The target is the methylated-DNA--protein-cysteine methyltransferase from the Terrabacteria group.

Target sequence: MKNIGYYSSGKYLYEIIEENGYIVKIGVVDSICDDVSSSLVVDECIKELDEYFNKKRTVFNVPIKQFGTEFQMKVFEVLKSIPYGHTLSYKDVAILIGKPKASRAVGNACNKNPIMIVVPCHRVIGKNGKLVGFAYGTDLKKELLELER

Starting binder sequence: MKTEEELIEEFAELLFKYGEKVYERNKGKKAEEAWRQKYGFLAIKLLEELKSATSQEEKLEILKKAIKEVKELLQ

Structure prediction before any mutation:
């Protein structure tokens, strides 16, 4: 069973997908294309996102479920540990997963993160603070980081 | 004698095992919160110490200390 909701903030429209009681996707879309079939979990996710964008929430409590290779899942676990308002480099993440030479692969895994914001891939940045790579563009990445200051 | 890379691999493996044990003992949101807190504290501490290190010898000692700390938590 799949439920879909939408949330707008700024110039971005977020699609939220829940399956079997877990959020499985949060991503930016151009328009509302699928039938909305909200659920208690989707409604809670929308509420938490609204609180986040209004600077009233720093930690997400919605149930999520992630899928990916073993490598990707280790990266996602590290991402979830990065506190609000903090960043790690791609090399930092590579160290924490025990593969210190895998910074490029970490970047690829971050770009494949299906649940943006709640799994905070925007908190991973390049050398000297450069914003390299982000599935939904560096402008949005910059906005999310500035929000969390 | 272990290299920096070998010590990093050992630390990451131990930290993951520590997180799994915390999760199994405290299933659900409470376990996730506890694991995230411990992992975040240990991980950020290690990264900050490694960035401040001025020699390879200091980096190795930092890693050995971190490994010892996680091993004690696993007992």
């Amino acid at each position: 069973m799949k439920n879909i909701g939408y949330y707008s903030s700024g110039k971005y429209l977020y699609e939220i997908i829940e399956e079997n009681g877990y959020i499985v996707k949060i991503g930016v879309v151009d328009s509302i294309c699928d039938d909305v079939s909200s659920s208690l979990v989707v409604d809670e996710c929308i509420k938490e996102l609204d609180e986040y964008f209004n600077k009233k929430r720093t930690v997400f409590n919605v149930p999520i479920k992630q899928f990916g290779t073993e490598f990707q899942m280790k990266v996602f676990e590290v991402l979830k540990s990065i506190p609000y308002g903090h960043t790690l480099s791609y090399k930092d993440v590579a160290i924490l997963i025990g593969k210190p030479k895998a910074s490029r692969a970490v970047g690829n895994a971050c770009n494949k993160n299906p649940i943006m914001i709640v799994v905070p891939c925007h908190r991973v940045i390049g050398k000297n603070g450069k914003l390299v790579g982000f599935a939904y563009g560096t402008d949005l990445k910059k906005e999310l980081l500035e929000l969390e200051r | 004698m272990k290299t920096e890379e070998e010590l990093i691999e050992e630390f990451a493996e131990l930290l993951f095992k520590y997180g799994e044990k915390v999760y199994e003992r405290n299933k659900g949101k409470k376990a996730e919160e506890a694991w995230r807190q411990k992992y975040g504290f240990l991980a950020i501490k290690l990264l900050e110490e490694l960035k401040s290190a001025t020699s390879q010898e200091e980096k190795l000692e930092i890693l050995k200390k971190a490994i010892k700390e996680v091993k004690e938590l696993l007992q």

All structures and binding outcomes here are computer predictions, not measurements.

## Mutant 1

Problem: What happens when the starting binder, the first baseline, takes arginine in place of Ile8 and glutamate in place of Lys29?

Solution: Predicted binding is far weaker, and no reliable pose emerges. In the baseline, Ile8 on the first helix packs against the target's Ile95, Gly98 and Pro100, while loop residue Lys29 meets target Asn61. Arginine probably suits that nonpolar patch poorly, though the charge reversal at 29 may contribute.

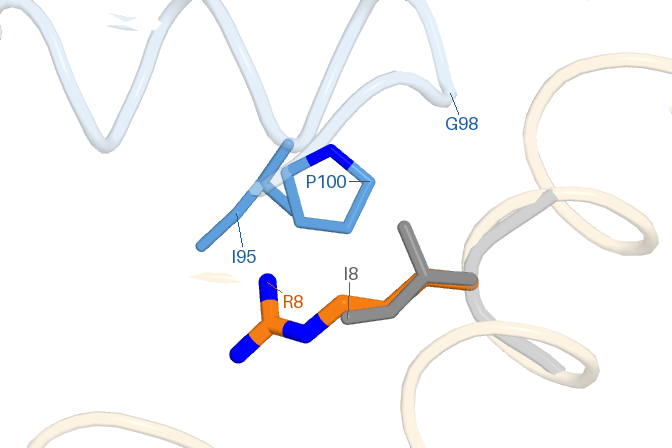
Arginine (orange) in place of binder Ile8 (gray), overlaid on the baseline pose, with target Ile95, Gly98 and Pro100 (blue). These views use one predicted model apiece and draw its polar contacts as dashes; the description keeps to bonds found in a majority of the models.

## Mutant 2

Problem: How does the binder fare with leucine in place of Lys29 and tryptophan in place of Tyr39?

Solution: Predicted binding is about the same. On the second helix, the larger ring at 39 keeps tyrosine's contact with target Ser81 and also reaches Val78, while Leu29 lets go of target Asn61. The effects may cancel, or both may be minor. The baseline stays.

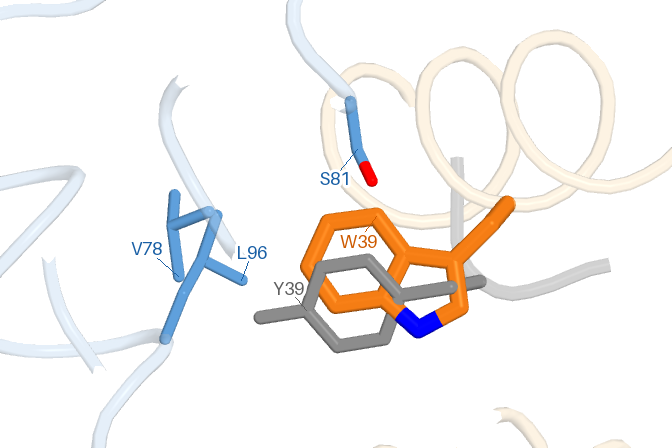
Tryptophan in place of binder Tyr39, with target Val78, Ser81 and Leu96.

## Mutant 3

Problem: What follows from histidine in place of Arg36, methionine in place of Ile44 and valine in place of Leu46?

Solution: The calculation favors this mutant, which becomes the baseline. Ile44 reached only the target's Pro83, whereas the longer, flexible methionine also covers His86 and Leu88. His36 gives up arginine's packing on target Lys80 and just grazes Ser81, and position 46 has no lasting target contact either way. Broader packing at 44 is a plausible explanation, but no change is tested alone.

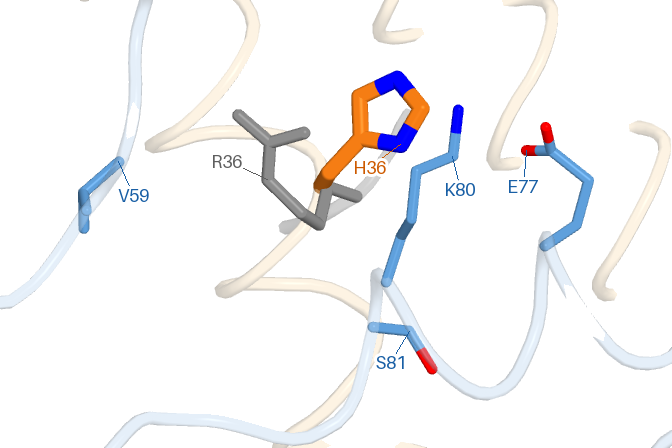
Histidine in place of binder Arg36, with target Val59, Glu77, Lys80 and Ser81.

## Mutant 4

Problem: What is the effect of serine in place of His36 and tyrosine in place of Leu47?

Solution: The mutant is predicted to bind much more weakly, with no dependable pose. The binder's Leu47 nestles among target Leu88, Asp92, Ile95 and Leu96, a mostly nonpolar site that tyrosine may crowd. His36 only brushes target Ser81, making position 47 the likelier cause. The baseline is kept.

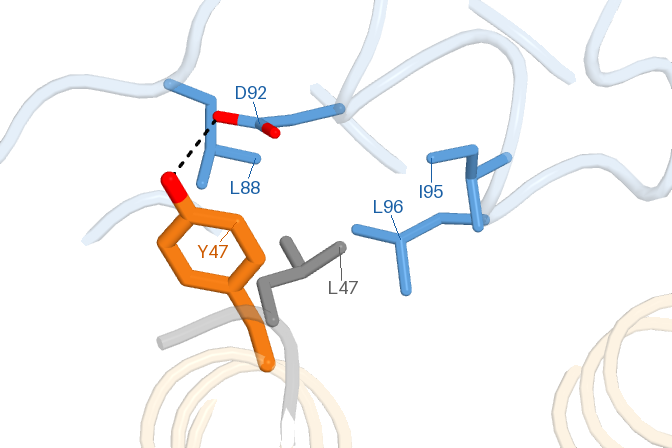
Tyrosine in place of binder Leu47, with target Leu88, Asp92, Ile95 and Leu96.

## Mutant 5

Problem: How do valine in place of Ala12, serine in place of Leu15 and glutamine in place of Leu47 affect the binder?

Solution: They are strongly disfavored by the calculation, which cannot place the binder with confidence. In the baseline, Ala12 rests on target Ile97 and Leu15 skims target Leu96. Valine may crowd the first contact, while serine and glutamine bring polar groups to a greasy surface. Any of the three could be responsible, and none is kept.

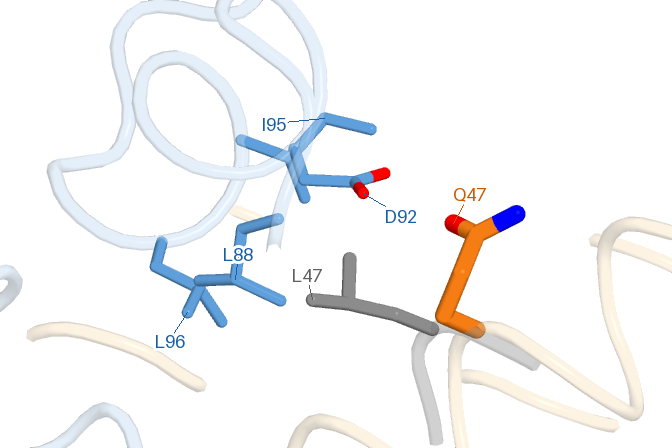
Glutamine in place of binder Leu47, overlaid on the baseline pose, with target Leu88, Asp92, Ile95 and Leu96.

## Mutant 6

Problem: What results from glutamate in place of Phe16 and leucine in place of Lys29?

Solution: Predicted binding is much weaker and the pose is uncertain, so the baseline stands. The binder's Phe16 lies across target Lys74, Glu77, Val78 and Ile97. Glutamate removes that ring and puts a negative charge near Glu77. Since Leu29, by target Asn61, was tolerated in mutant 2, position 16 is the likelier cause.

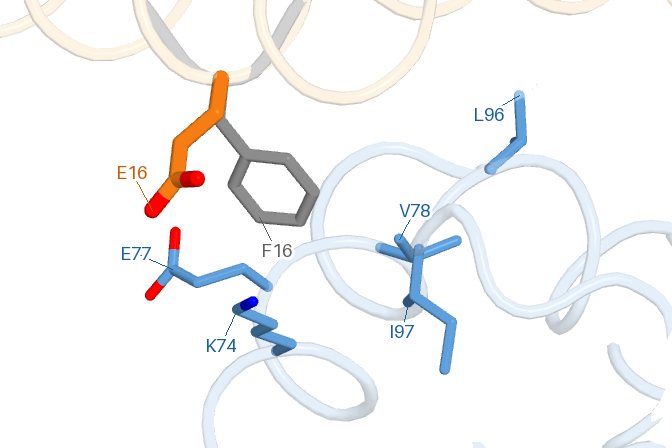
Glutamate in place of binder Phe16, overlaid on the baseline pose, with target Lys74, Glu77, Val78, Leu96 and Ile97.

## Mutant 7

Problem: What comes of leucine in place of Ile8 and arginine in place of Lys30?

Solution: The calculation heavily disfavors the pair, and neither is kept. Leu8 retains target Pro100 but loses Ile95 and Gly98, while position 30 has no steady contact before or after. The binder's Glu5 also stops packing on target Pro100, and its Phe16 leaves target Lys74 and Ile97. Isoleucine's branching may seat the whole first helix in a way that leucine, despite its equal size, cannot.

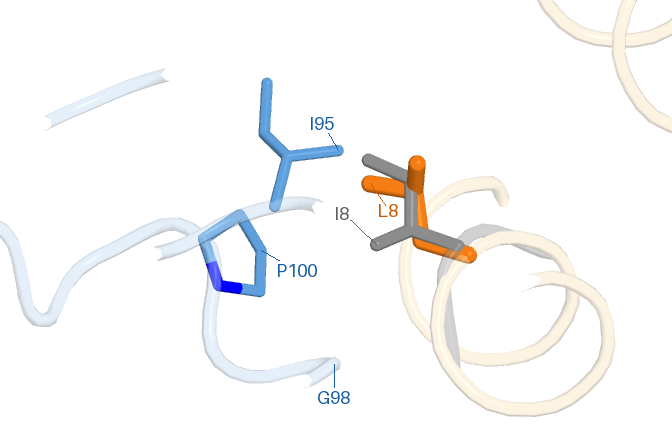
Leucine in place of binder Ile8, with target Ile95, Gly98 and Pro100.

## Mutant 8

Problem: How does the binder respond to aspartate in place of Glu5 and arginine in place of Leu47?

Solution: It is predicted to bind far more weakly, and its pose is unresolved. The baseline's Glu5 packs on target Pro100 and forms a salt bridge with Lys101; aspartate has the same charge but less reach. Arg47 could in principle pair with target Asp92, but burying its charge among Leu88, Ile95 and Leu96 is probably costly. Both changes are dropped.

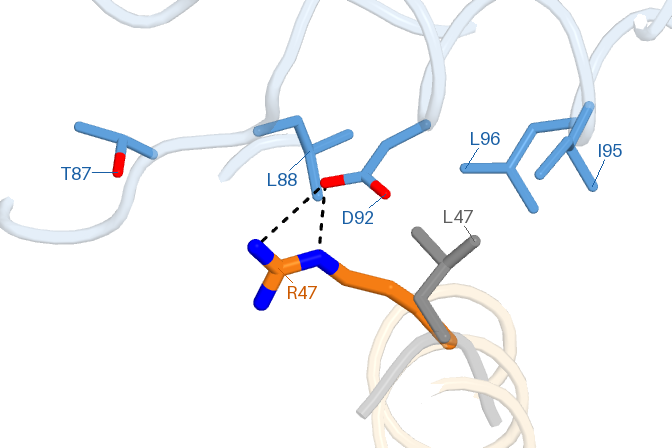
Arginine in place of binder Leu47, with target Thr87, Leu88, Asp92, Ile95 and Leu96.

## Mutant 9

Problem: What about leucine in place of Met44, tyrosine in place of Leu47 and histidine in place of Lys51?

Solution: Predicted binding is again far weaker, without a trustworthy pose, and the baseline remains. Leucine may not span target Pro83, His86 and Leu88 as methionine does. Histidine, usually neutral, is a poor substitute in the salt bridge from binder Lys51 to target Asp92. Tyr47 is shared with mutant 4, which strengthens the suspicion that it fits badly.

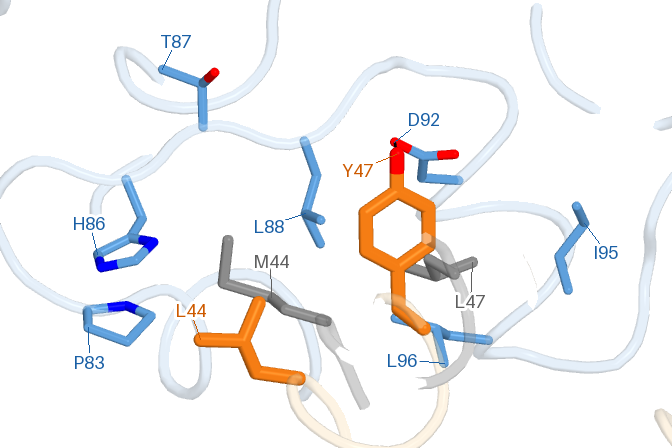
Tyrosine in place of binder Leu47 and leucine in place of Met44, with target Pro83, His86, Leu88, Asp92, Ile95 and Leu96.

## Mutant 10

Problem: What do aspartate in place of Glu5 and leucine in place of Lys51 do?

Solution: This mutant is sharply disfavored by the calculation and is set aside. Asp5 preserves the contacts with target Pro100 and Lys101, but uncharged Leu51 scarcely reaches target Asp92. The binder's Glu33 also loses target Val59, and its Phe41 loses target Pro83 and His86. Breaking the salt bridge at 51 may loosen the second helix.

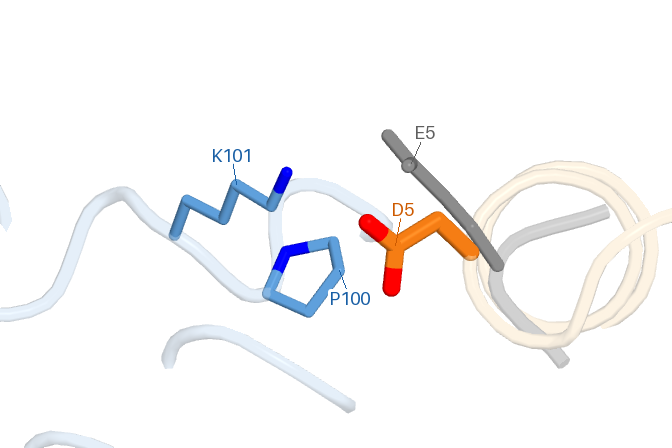
Aspartate in place of binder Glu5, with target Pro100 and Lys101.

## Mutant 11

Problem: What happens with alanine in place of Glu33 and lysine in place of Trp35?

Solution: Predicted binding is stronger, and this is the new baseline. Trp35 had no steady target contact, but Lys35 forms a salt bridge with target Glu77. The binder's His36 also hydrogen-bonds to Glu77, and its Glu32 pairs with target Lys80, though close to Glu77's like charge.

Ala33 gives up target Val59, and the binder's Phe16, Lys29 and Phe41 lose target Glu77, Asn61 and Pro83, respectively. The new polar contacts may outweigh these losses, or removing the original side chains may itself help.

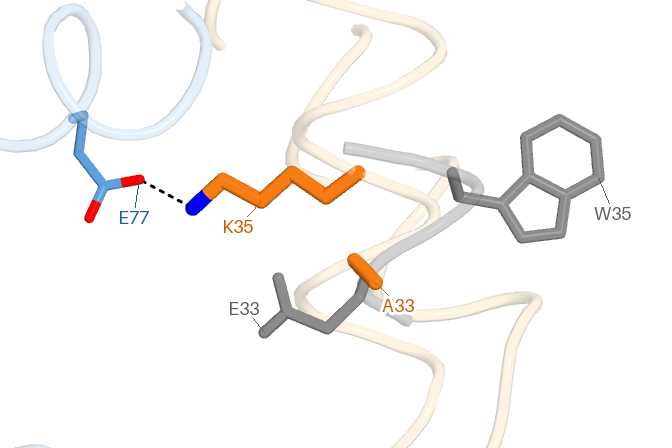
Lysine in place of binder Trp35 and alanine in place of Glu33, with the earlier binder overlaid on the new pose and target Glu77 drawn.

## Mutant 12

Problem: How do leucine in place of Lys35 and lysine in place of Ser52 play out?

Solution: The mutant is predicted to bind more tightly and becomes the baseline. Neither new side chain holds a target contact, and the polar contacts gained in mutant 11 disappear, as does the like-charge encounter. Instead, the binder's Phe16 packs on target Val78, and its Glu32 and Ala33 on target Val59. The benefit seems indirect, and the salt bridge from position 35 appears dispensable.

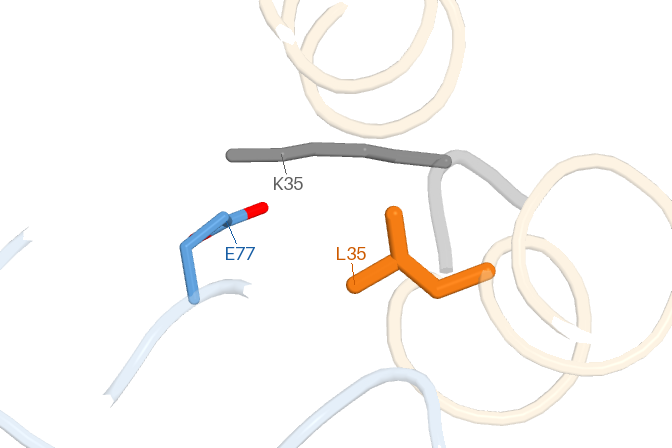
Leucine in place of binder Lys35, with target Glu77.

## Mutant 13

Problem: What follows from phenylalanine in place of Tyr39 and arginine in place of Lys51?

Solution: Predicted binding is weaker, so the baseline holds. The direct contacts don't explain this, since Phe39 still packs on target Ser81 and Arg51 still pairs with target Asp92. A shift of the helix may be responsible: binder Gln37 gains target Pro83, but binder Glu32 loses target Val59, and binder His36 loses both target Ser81 and a hydrogen bond to the Lys80 backbone.

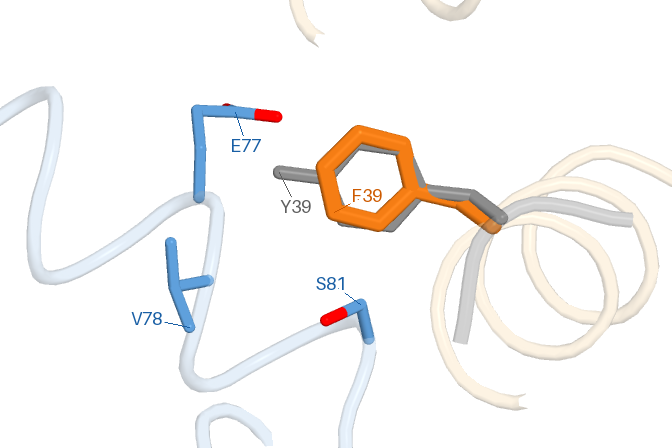
Phenylalanine in place of binder Tyr39, with target Glu77, Val78 and Ser81.

## Mutant 14

Problem: What is the effect of aspartate in place of Glu5 and glycine in place of Ala31?

Solution: The calculation disfavors them, and the baseline stays. Asp5 now only grazes target Pro100 and Lys101, although it held both in mutant 10, so its shortness is not the whole story. Gly31 brushes target Phe60 and Asn61 and may make the second helix more flexible. Target Val59 trades binder Glu32 and Ala33 for Ala34, while binder His36 moves its hydrogen bond from the target's Lys80 backbone to Glu77.

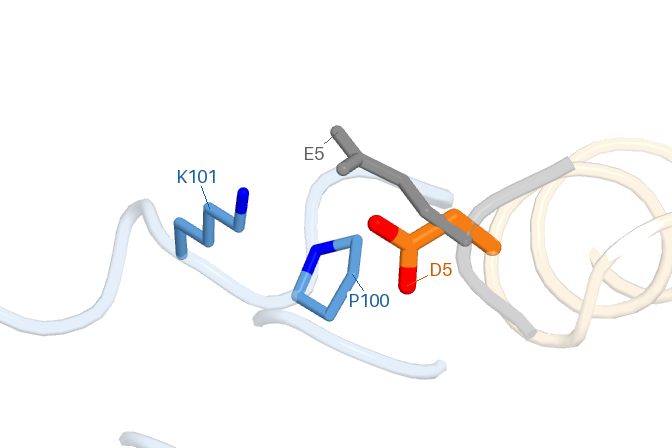
Aspartate in place of binder Glu5, with target Pro100 and Lys101.

## Mutant 15

Problem: How does the binder fare with lysine in place of Ala12 and glutamate in place of Phe41?

Solution: It is predicted to bind much more weakly, with no convincing pose. The baseline's small Ala12 sits against target Ile97, and its Phe41 covers target Pro83 and His86. Lysine may be too long for the first site, and glutamate removes the ring from the second. Either could account for the loss, and neither is kept.

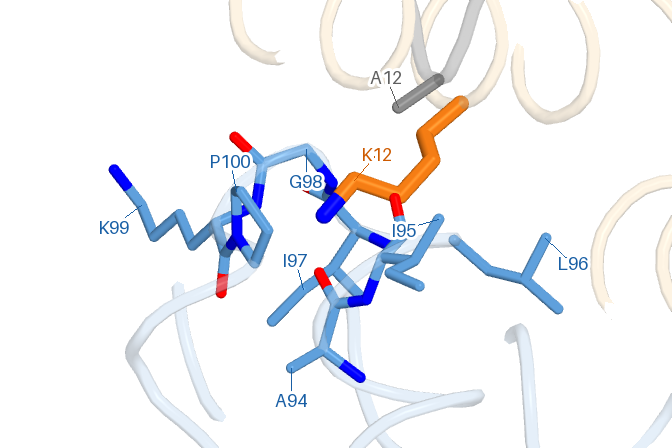
Lysine in place of binder Ala12, overlaid on the baseline pose, with target Ile95, Leu96, Ile97 and Gly98.

## Mutant 16

Problem: What results from serine in place of Lys29 and glutamate in place of His36?

Solution: Predicted binding is weaker, and the baseline stands. His36 hydrogen-bonds to the target's Lys80 backbone and packs on Ser81 and Pro83, whereas Glu36 makes only glancing contact with Lys80 and Ser81. A carboxylate has neither histidine's ring nor its hydrogen-bond donor, which may explain this. The shorter Ser29 also hardly reaches target Asn61, and binder Glu32 loses target Val59.

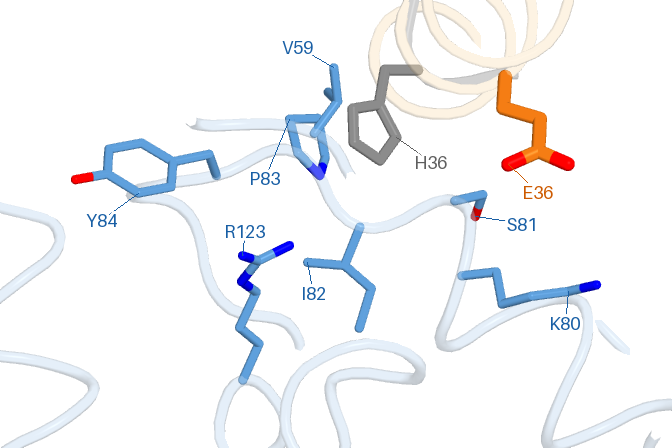
Glutamate in place of binder His36, with target Lys80, Ser81 and Pro83.

## The overall design

Mutant 12 is the best design, predicted to bind far more tightly than the start, with a confidently modelled interface. It carries Ala33, Leu35, His36, Met44, Val46 and Lys52.

Final binder sequence: MKTEEELIEEFAELLFKYGEKVYERNKGKKAEAALHQKYGFLAMKVLEELKKATSQEEKLEILKKAIKEVKELLQ

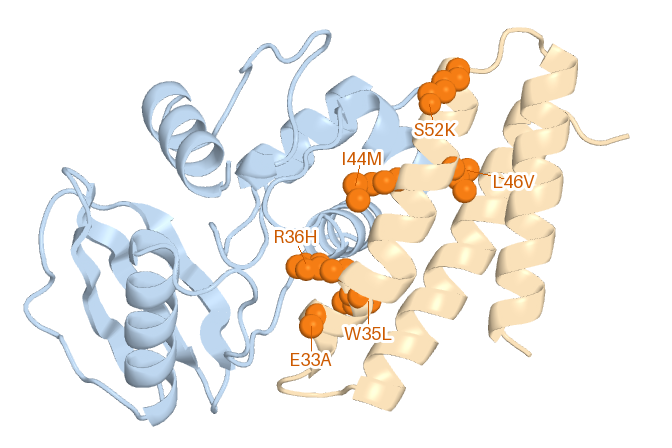
The final complex, with the target pale blue, the binder pale orange and side chains that differ from the start as orange spheres.

## What this target wants

Because changes always come in groups, preferences at single positions are inferences. On the binder's first helix, the predictions favor isoleucine at 8 against target Ile95 and Pro100, a small residue at 12 against target Ile97, and phenylalanine at 16 over target Val78. On the second, they favor phenylalanine at 41 and methionine at 44 around target Pro83 and His86, and leucine at 47 against target Ile95 and Leu96.

Around this nonpolar core, they favor glutamate at 5 for target Lys101, lysine at 51 for target Asp92, histidine at 36 for the target's Lys80 backbone, and a ring at 39 on target Ser81. They disfavor charged or polar residues in the core, extra bulk at 12 or 47, and loss of the positive charge at 51. Even conservative changes call for caution, since they can accompany lost contacts elsewhere along a helix.